Student: A tryptophan stands out on a helix of this target, a C2H2-type domain-containing protein from Thermoprotei. How does the nanobody meet it?

Target sequence: MPSASALASKLVPYVARIAAGIRVDRKKIEEIAGPSMARIALEVIDRVVPWIVTTRNGLLRCGLCGKGPFTKRGLYLHLIRVHQADIRYMIEDELERLIKVMHTYGAWKI

Starting nanobody: DVQLVESGGGLVQPGGSLRLSCAASESTFSEYLTAWYRQGPGEQRELVAVINAGDLIAYADSVKGRFTISRDNAKNMVYLLMSNLRPEDTAVYYCNRGLRGPWGQGTQVTVSS

Folding the sequences together gives this model.
């Protein structure tokens, strides 16, 4: 499924920004995903972010390797430079899982 | 790359318990996201349990309530406590930091009456 892999790659910077506490324009995420995938993309971001960031004593640390403390920009750059492939894999896996659930739920549950 | 060594597998009866261990050569391993995977005969490797640097934990639905992942920072170890084992839990179990290879030799768990 090239669309899930391509979408995952495009979402990495937004997931990393949100995890670092940097504001993002949700319209940009919706534009990237397109109308049919916008809600799923936003849900995937919410599911991935808690795994890639943690705080300790109010300071940001990487959730994947424990390095820190970071500033917001520092954590963003760390996630992109060190963990891009793993983050993309996490996003792609969640996209595929949620797309599969949509196909399973083809009829409205009665 | 960090060398990860799985241990603690063996032959056990249904309903039994085993504790798997994941050891690494680096002193900072215990802070990395660590995941347990398993691969049954002729099957694809599947995620079983994961713990991140902030102690967020998740399990596959098939093992939830029976398996417990834990971390001991002092010993630089991650464990998988498997309880109420079933024949379908038979597999080679692997630990890894991150969500992709490379993979070690794993440790065989066989659940058989």
């Amino acid at each position: 499924m090239p669309s899930a892999s391509a979408l995952a790659s495009k979402l990495v910077p937004y997931v990393a920004r949100i995890a670092a506490g940097i504001r993002v324009d949700r319209k940009k995420i919706e534009e990237i995903a397109g109308p049919s995938m916008a809600r799923i993309a936003l849900e995937v971001i919410d599911r991935v972010v808690p795994w890639i960031v943690t705080t300790r004593n109010g300071l940001l640390r990487c959730g994947l390797c424990g390095k820190g403390p970071f500033t917001k920009r520092g954590l963003y750059l760390h996630l992109i430079r060190v963990h891009q492939a793993d983050i993309r894999y996490m996003i792609e896996d969640e996209l595929e899982r949620l797309i599969k659930v949509m196909h399973t739920y083809g009829a409205w549950k009665i | 790359d960090v060398q990860l060594v799985e241990s603690g597998g063996g032959l056990v009866q249904p309903g039994g318990s085993l504790r798997l261990s994941c050891a690494a050569s680096e002193s900072t391993f215990s802070e990395y996201l660590t995941a347990w995977y398993r691969q049954g005969p002729g099957e694809q490797r599947e995620l079983v349990a994961v713990i991140n640097a902030g102690d967020l934990i998740a399990y596959a639905d098939s093992v939830k309530g029976r398996f417990t992942i834990s971390r001991d920072n002092a010993k630089n170890m991650v464990y998988l406590l498997m309880s109420n084992l079933r024949p379908e839990d038979t597999a080679v179990y692997y630990c890894n930091r991150g969500l992709r290879g490379p993979w070690g030799q794993g440790t065989q768990v066989t659940v058989s009456s």

Tutor: That is the target's W51, surrounded by the binder's CDR2 residues V50, N52, L56 and A58. CDR1 lies along the target loop holding L64 and C65, while CDR3 reaches the helix bearing D86, Y89 and M90. Numbering is sequential along each chain, with no antibody scheme. Structures and binding outcomes alike are computer predictions, not measurements.

Student: The binder's L99, in CDR3, rests against the target's Y89 and M90. Does L to E at position 99 disrupt association?

Tutor: Yes, predicted association is severely disrupted, and no reliable pose emerges. A carboxylate is probably a poor partner for those aromatic and methionine side chains.

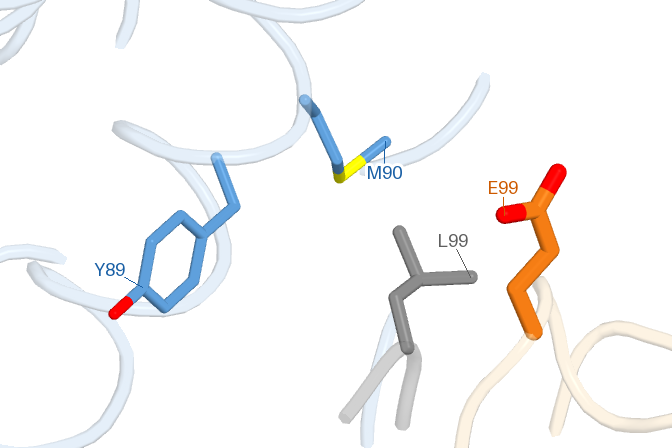
L to E at position 99 beside the target's Y89 and M90, with the old side chain gray, the new one orange and target residues blue. Dashes in these pictures mark polar contacts in a single prediction; the text counts only contacts that most of the models share.

Student: The binder's I57, in CDR2, only grazes the target's W51. Following I to L at position 57, how does the candidate compare with the start?

Tutor: It is predicted to bind comparably, so I57 stays. Leucine makes the same glancing contact, which suggests that little depends on the difference in shape.

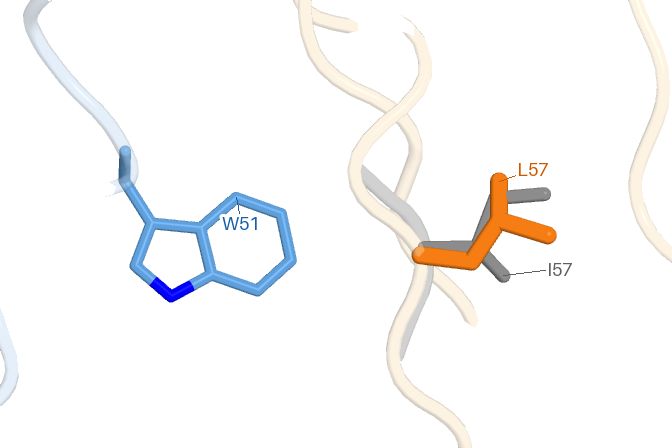
I to L at position 57, near the target's W51.

Student: Also in CDR2, G54 brushes the target's T54. Does G to L at position 54 do anything to binding?

Tutor: Yes, it greatly weakens predicted binding, leaving no dependable pose. There may be no room for a side chain, or the loop may need a backbone bend that glycine adopts most easily.

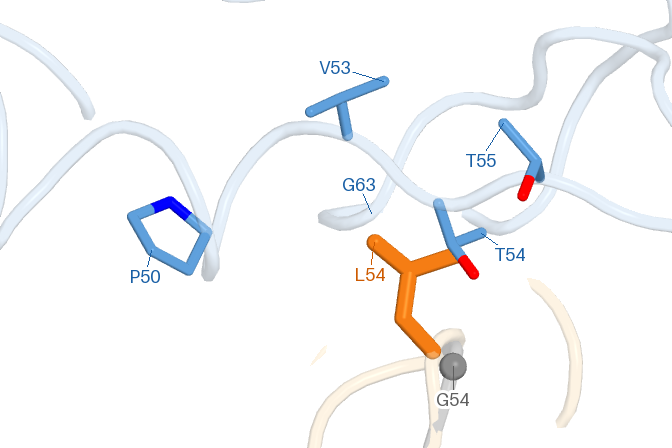
G to L at position 54, overlaid on the earlier pose, with the target's V53, T54 and G63.

Student: The binder's L56 lies against the target's P50 and W51. Does L to I at position 56 disrupt association?

Tutor: Yes, sharply, in the prediction. Isoleucine still reaches both residues, so the contacts don't explain it. Branching right beside the backbone may spoil the fit.

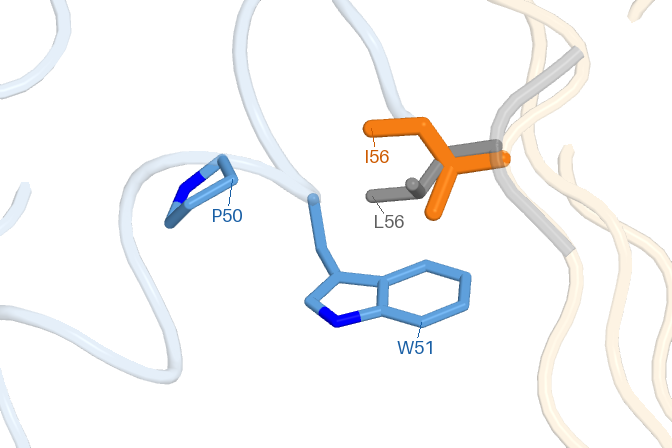
L to I at position 56, beside the target's P50 and W51.

Student: With L to F at position 56, at that same proline and tryptophan, how does the candidate compare?

Tutor: It is predicted to bind far worse than the start, with no convincing pose. An aromatic ring might seem a natural partner for them, but is perhaps too broad and rigid here.

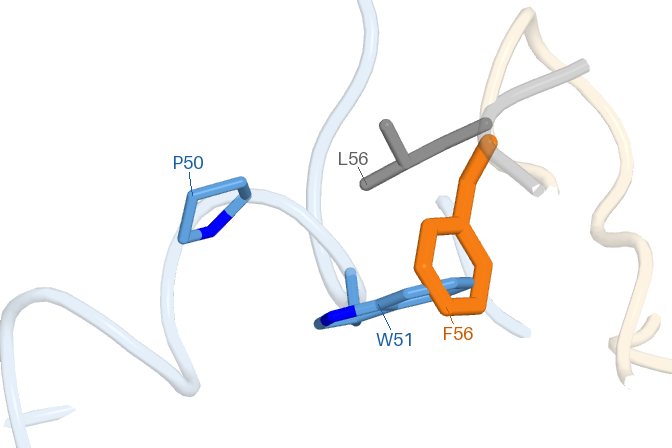
L to F at position 56, overlaid on the earlier pose by the target's P50 and W51.

Student: And does L to E at position 56 do anything to binding?

Tutor: Yes, computed binding is much weaker, and the pose is uncertain. Holding a negative charge against those largely nonpolar rings probably costs hydration with little return.

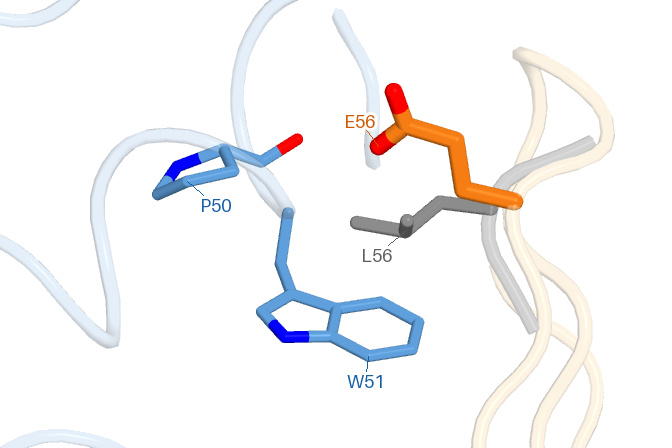
L to E at position 56, superimposed on the earlier pose by the target's P50 and W51.

Student: In CDR3, R100 forms a salt bridge with the target's D86 and leans on A85 and Y89. Does R to W at position 100 disrupt association?

Tutor: Yes, predicted association suffers heavily, and no pose is trustworthy. Tryptophan offers nonpolar surface but cannot pair charges with D86, and its bulk may also interfere.

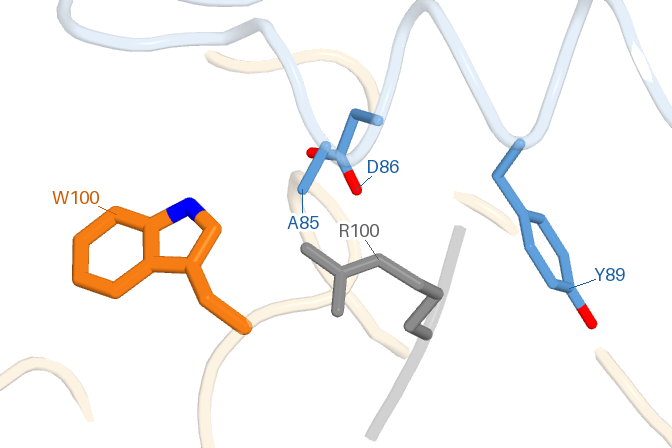
R to W at position 100, placed on the earlier pose with the target's A85, D86 and Y89.

Student: In CDR1, E31 skims the target's C65 and G66. Following E to S at position 31, how does the candidate compare?

Tutor: It is predicted to bind better and becomes the best design so far, so S31 carries forward. Serine touches those residues and L64 only lightly. The benefit may come from removing charge or bulk beside the loop.

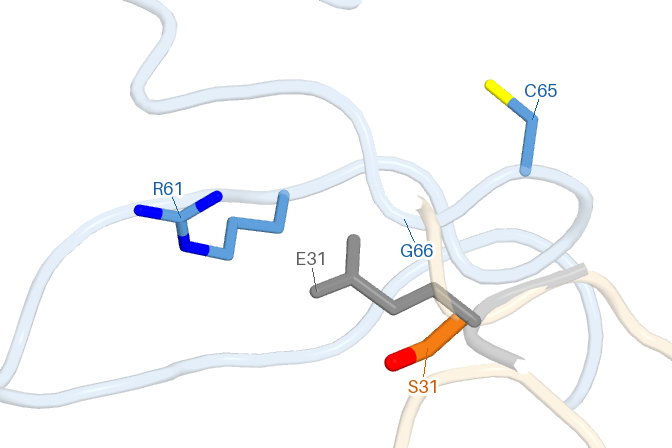
E to S at position 31, near the target's R61, C65 and G66.

Student: Next door, the binder's Y32 sits against the target's C65. Does Y to R at position 32 do anything to binding?

Tutor: Yes, it weakens predicted binding relative to the S31 design. Arginine keeps the contact, but a flexible, charged chain probably covers the cysteine less well than a flat ring.

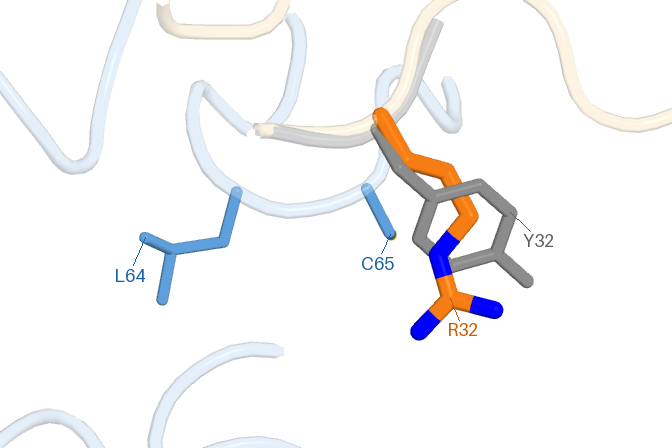
Y to R at position 32, beside the target's L64 and C65.

Student: With S31 present, L56 still lies on the target's P50 and W51. Does L to I at position 56 disrupt association now?

Tutor: Yes, modelled association is disrupted again, though less dramatically. Both contacts persist, pointing once more to side-chain shape.

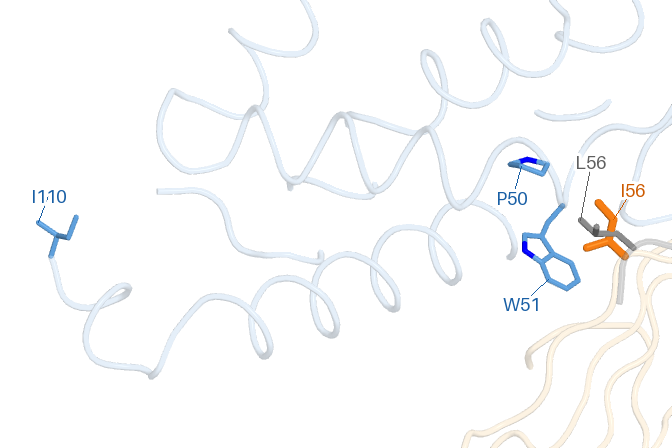
L to I at position 56 in the S31 design, with the target's P50, W51 and I110.

Student: In CDR2, A53 nestles against the target's G63, and their backbones share a hydrogen bond. How does A to V at position 53 compare with the best design so far?

Tutor: It is expected to bind worse. Valine retains the bond and the G63 contact, and also reaches the target's C65 and G66. Touching more need not mean fitting better: the extra methyl groups may crowd this close backbone pairing.

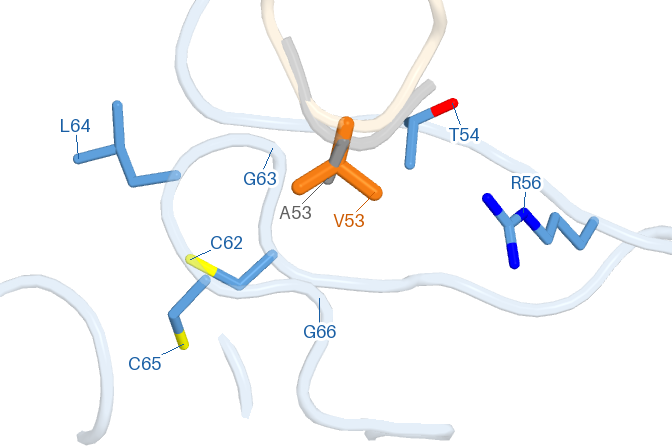
A to V at position 53, along the target's loop from C62 to G66.

Student: Back at the target's P50 and W51, does L to F at position 56 do anything to binding in the S31 design?

Tutor: Yes, it greatly weakens predicted binding. This time there is a pose, with phenylalanine on both residues. The binder's L33 and L47 now meet W51, and its N52 hydrogen-bonds to the backbone of the target's V53. But the binder's A58 leaves W51, and its L99 leaves the target's Y89. The ring seems to shift the whole fit.

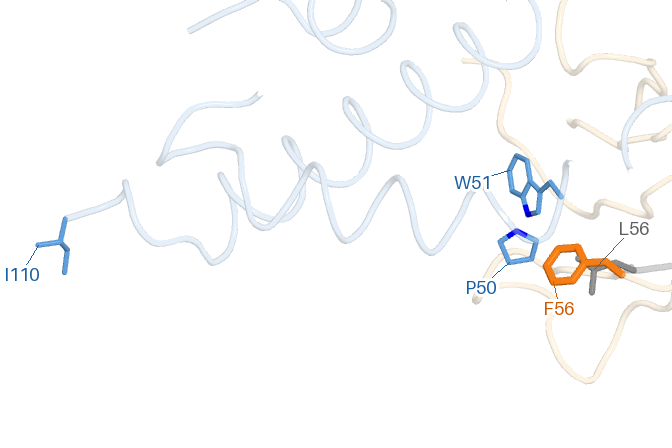
L to F at position 56 in the S31 design, with the target's P50, W51 and I110.

Student: Does G to F at position 54, where the binder lightly touches the target's T54, disrupt association?

Tutor: Yes, drastically in the prediction, with no credible pose. As with leucine, crowding or backbone strain could be responsible.

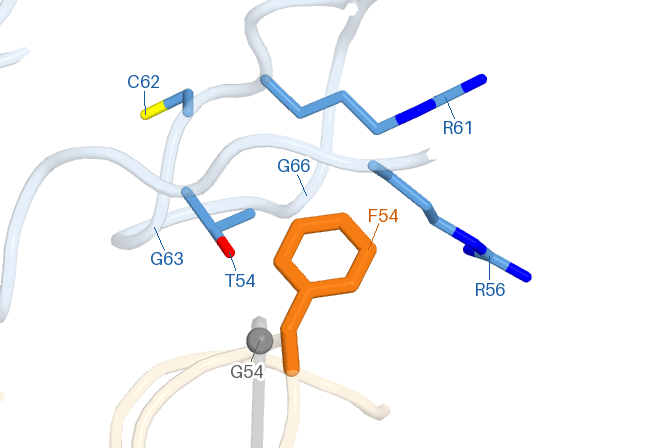
G to F at position 54, near the target's T54, R56 and G63.

Student: Following L to R at position 56, replacing the leucine on the target's P50 and W51, how does the candidate compare?

Tutor: It is predicted to bind about as well as the best design so far, which keeps L56. Arginine contacts both residues. Its long, flexible stem may stand in for leucine, and a positive charge suits a tryptophan ring better than glutamate's negative one.

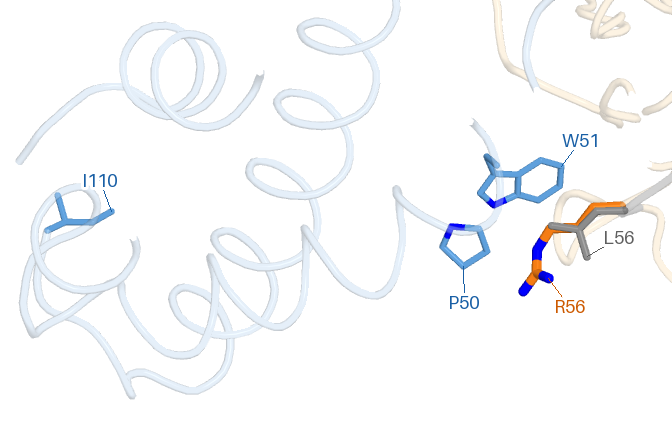
L to R at position 56, with the target's P50, W51 and I110.

Student: Returning to the binder's tyrosine on the target's C65, does Y to N at position 32 do anything to binding?

Tutor: Yes, predicted binding falls steeply. Asparagine still meets C65, but is short and polar. Together with the arginine result, this suggests that a broad ring covers the cysteine best.

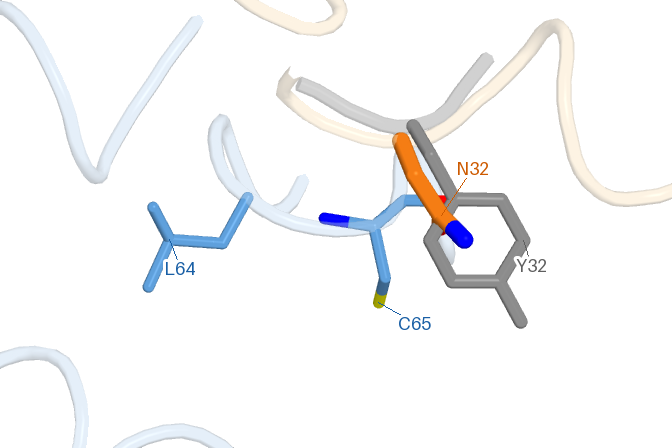
Y to N at position 32, beside the target's L64 and C65.

Student: In CDR3, G98 makes only faint contact with the target's D86. Does G to Y at position 98 disrupt association?

Tutor: No, association is predicted to be promoted, and the candidate with S31 and Y98 becomes the best design so far. Tyrosine settles against the target's L64, H83 and D86, apparently filling space between loop and helix. The binder's L33 also gains contact with the target's W51, and its R100 now presses against D86.

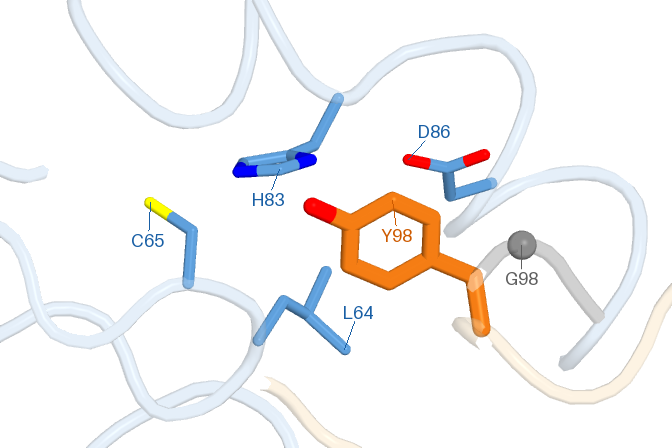
G to Y at position 98, among the target's L64, C65, H83 and D86.

Student: From that design, how does G to D at position 54, beside the target's T54, compare?

Tutor: It is predicted to bind far worse, without a reliable pose. Aliphatic, aromatic and acidic replacements all fare badly, so the likely requirement is glycine's tiny size or backbone freedom.

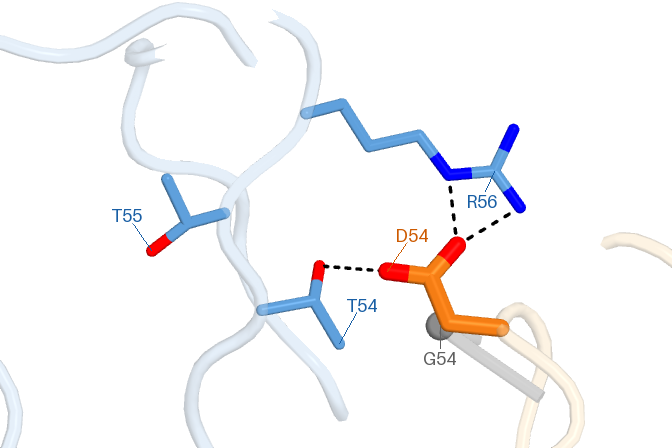
G to D at position 54, near the target's T54, T55 and R56.

Student: The binder's Y98 lies against the target's L64, H83 and D86. Does Y to S at position 98 do anything to binding?

Tutor: Yes, it weakens computed binding, so Y98 stays. Serine merely grazes D86, and the added contacts of the binder's L33 and R100 disappear, although its N52 gains a hydrogen bond to the backbone of the target's P50. A hydroxyl without the ring's reach seems insufficient.

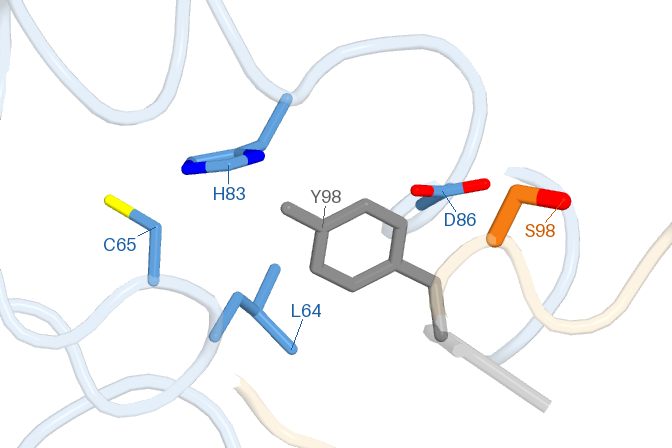
Y to S at position 98, with the target's L64, C65, H83 and D86.

Student: Which design comes out best overall?

Tutor: The one with two substitutions, E to S at position 31 and G to Y at position 98. It is predicted to bind far better than the start, with a confidently modelled interface.

Final nanobody: DVQLVESGGGLVQPGGSLRLSCAASESTFSSYLTAWYRQGPGEQRELVAVINAGDLIAYADSVKGRFTISRDNAKNMVYLLMSNLRPEDTAVYYCNRYLRGPWGQGTQVTVSS

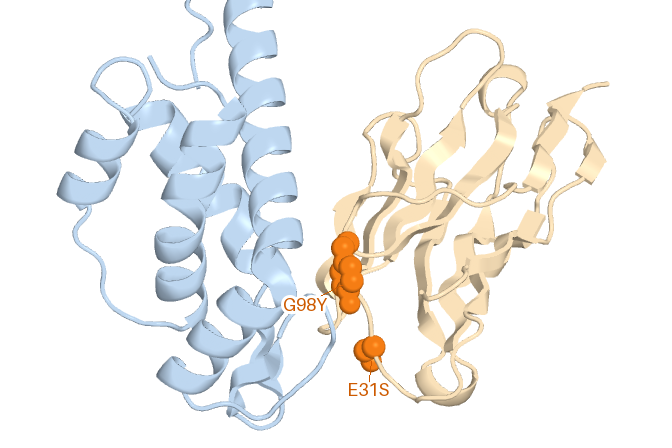
The final complex, with the target pale blue, the binder pale orange and the side chains that differ from the start as orange spheres.

Student: So what does this target want from a binder?

Tutor: The predictions favor surrounding the target's W51 with the binder's L33, V50, N52, L56 and A58. Position 56 suits leucine and tolerates arginine, but not isoleucine, phenylalanine or glutamate.

Along the target's loop, they favor backbone hydrogen bonds from the binder's L33 and A53 to L64 and G63, and tyrosine at position 32 over the target's C65. Nearby binder positions do best small: serine at 31, alanine at 53 and glycine at 54.

In CDR3, they favor a large ring at position 98 against the target's L64, H83 and D86, nonpolar leucine at 99 on Y89 and M90, and arginine at 100 to pair with D86. They disfavor acidic side chains on the nonpolar patches, loss of that salt bridge, and added bulk where CDR2 runs close to the target.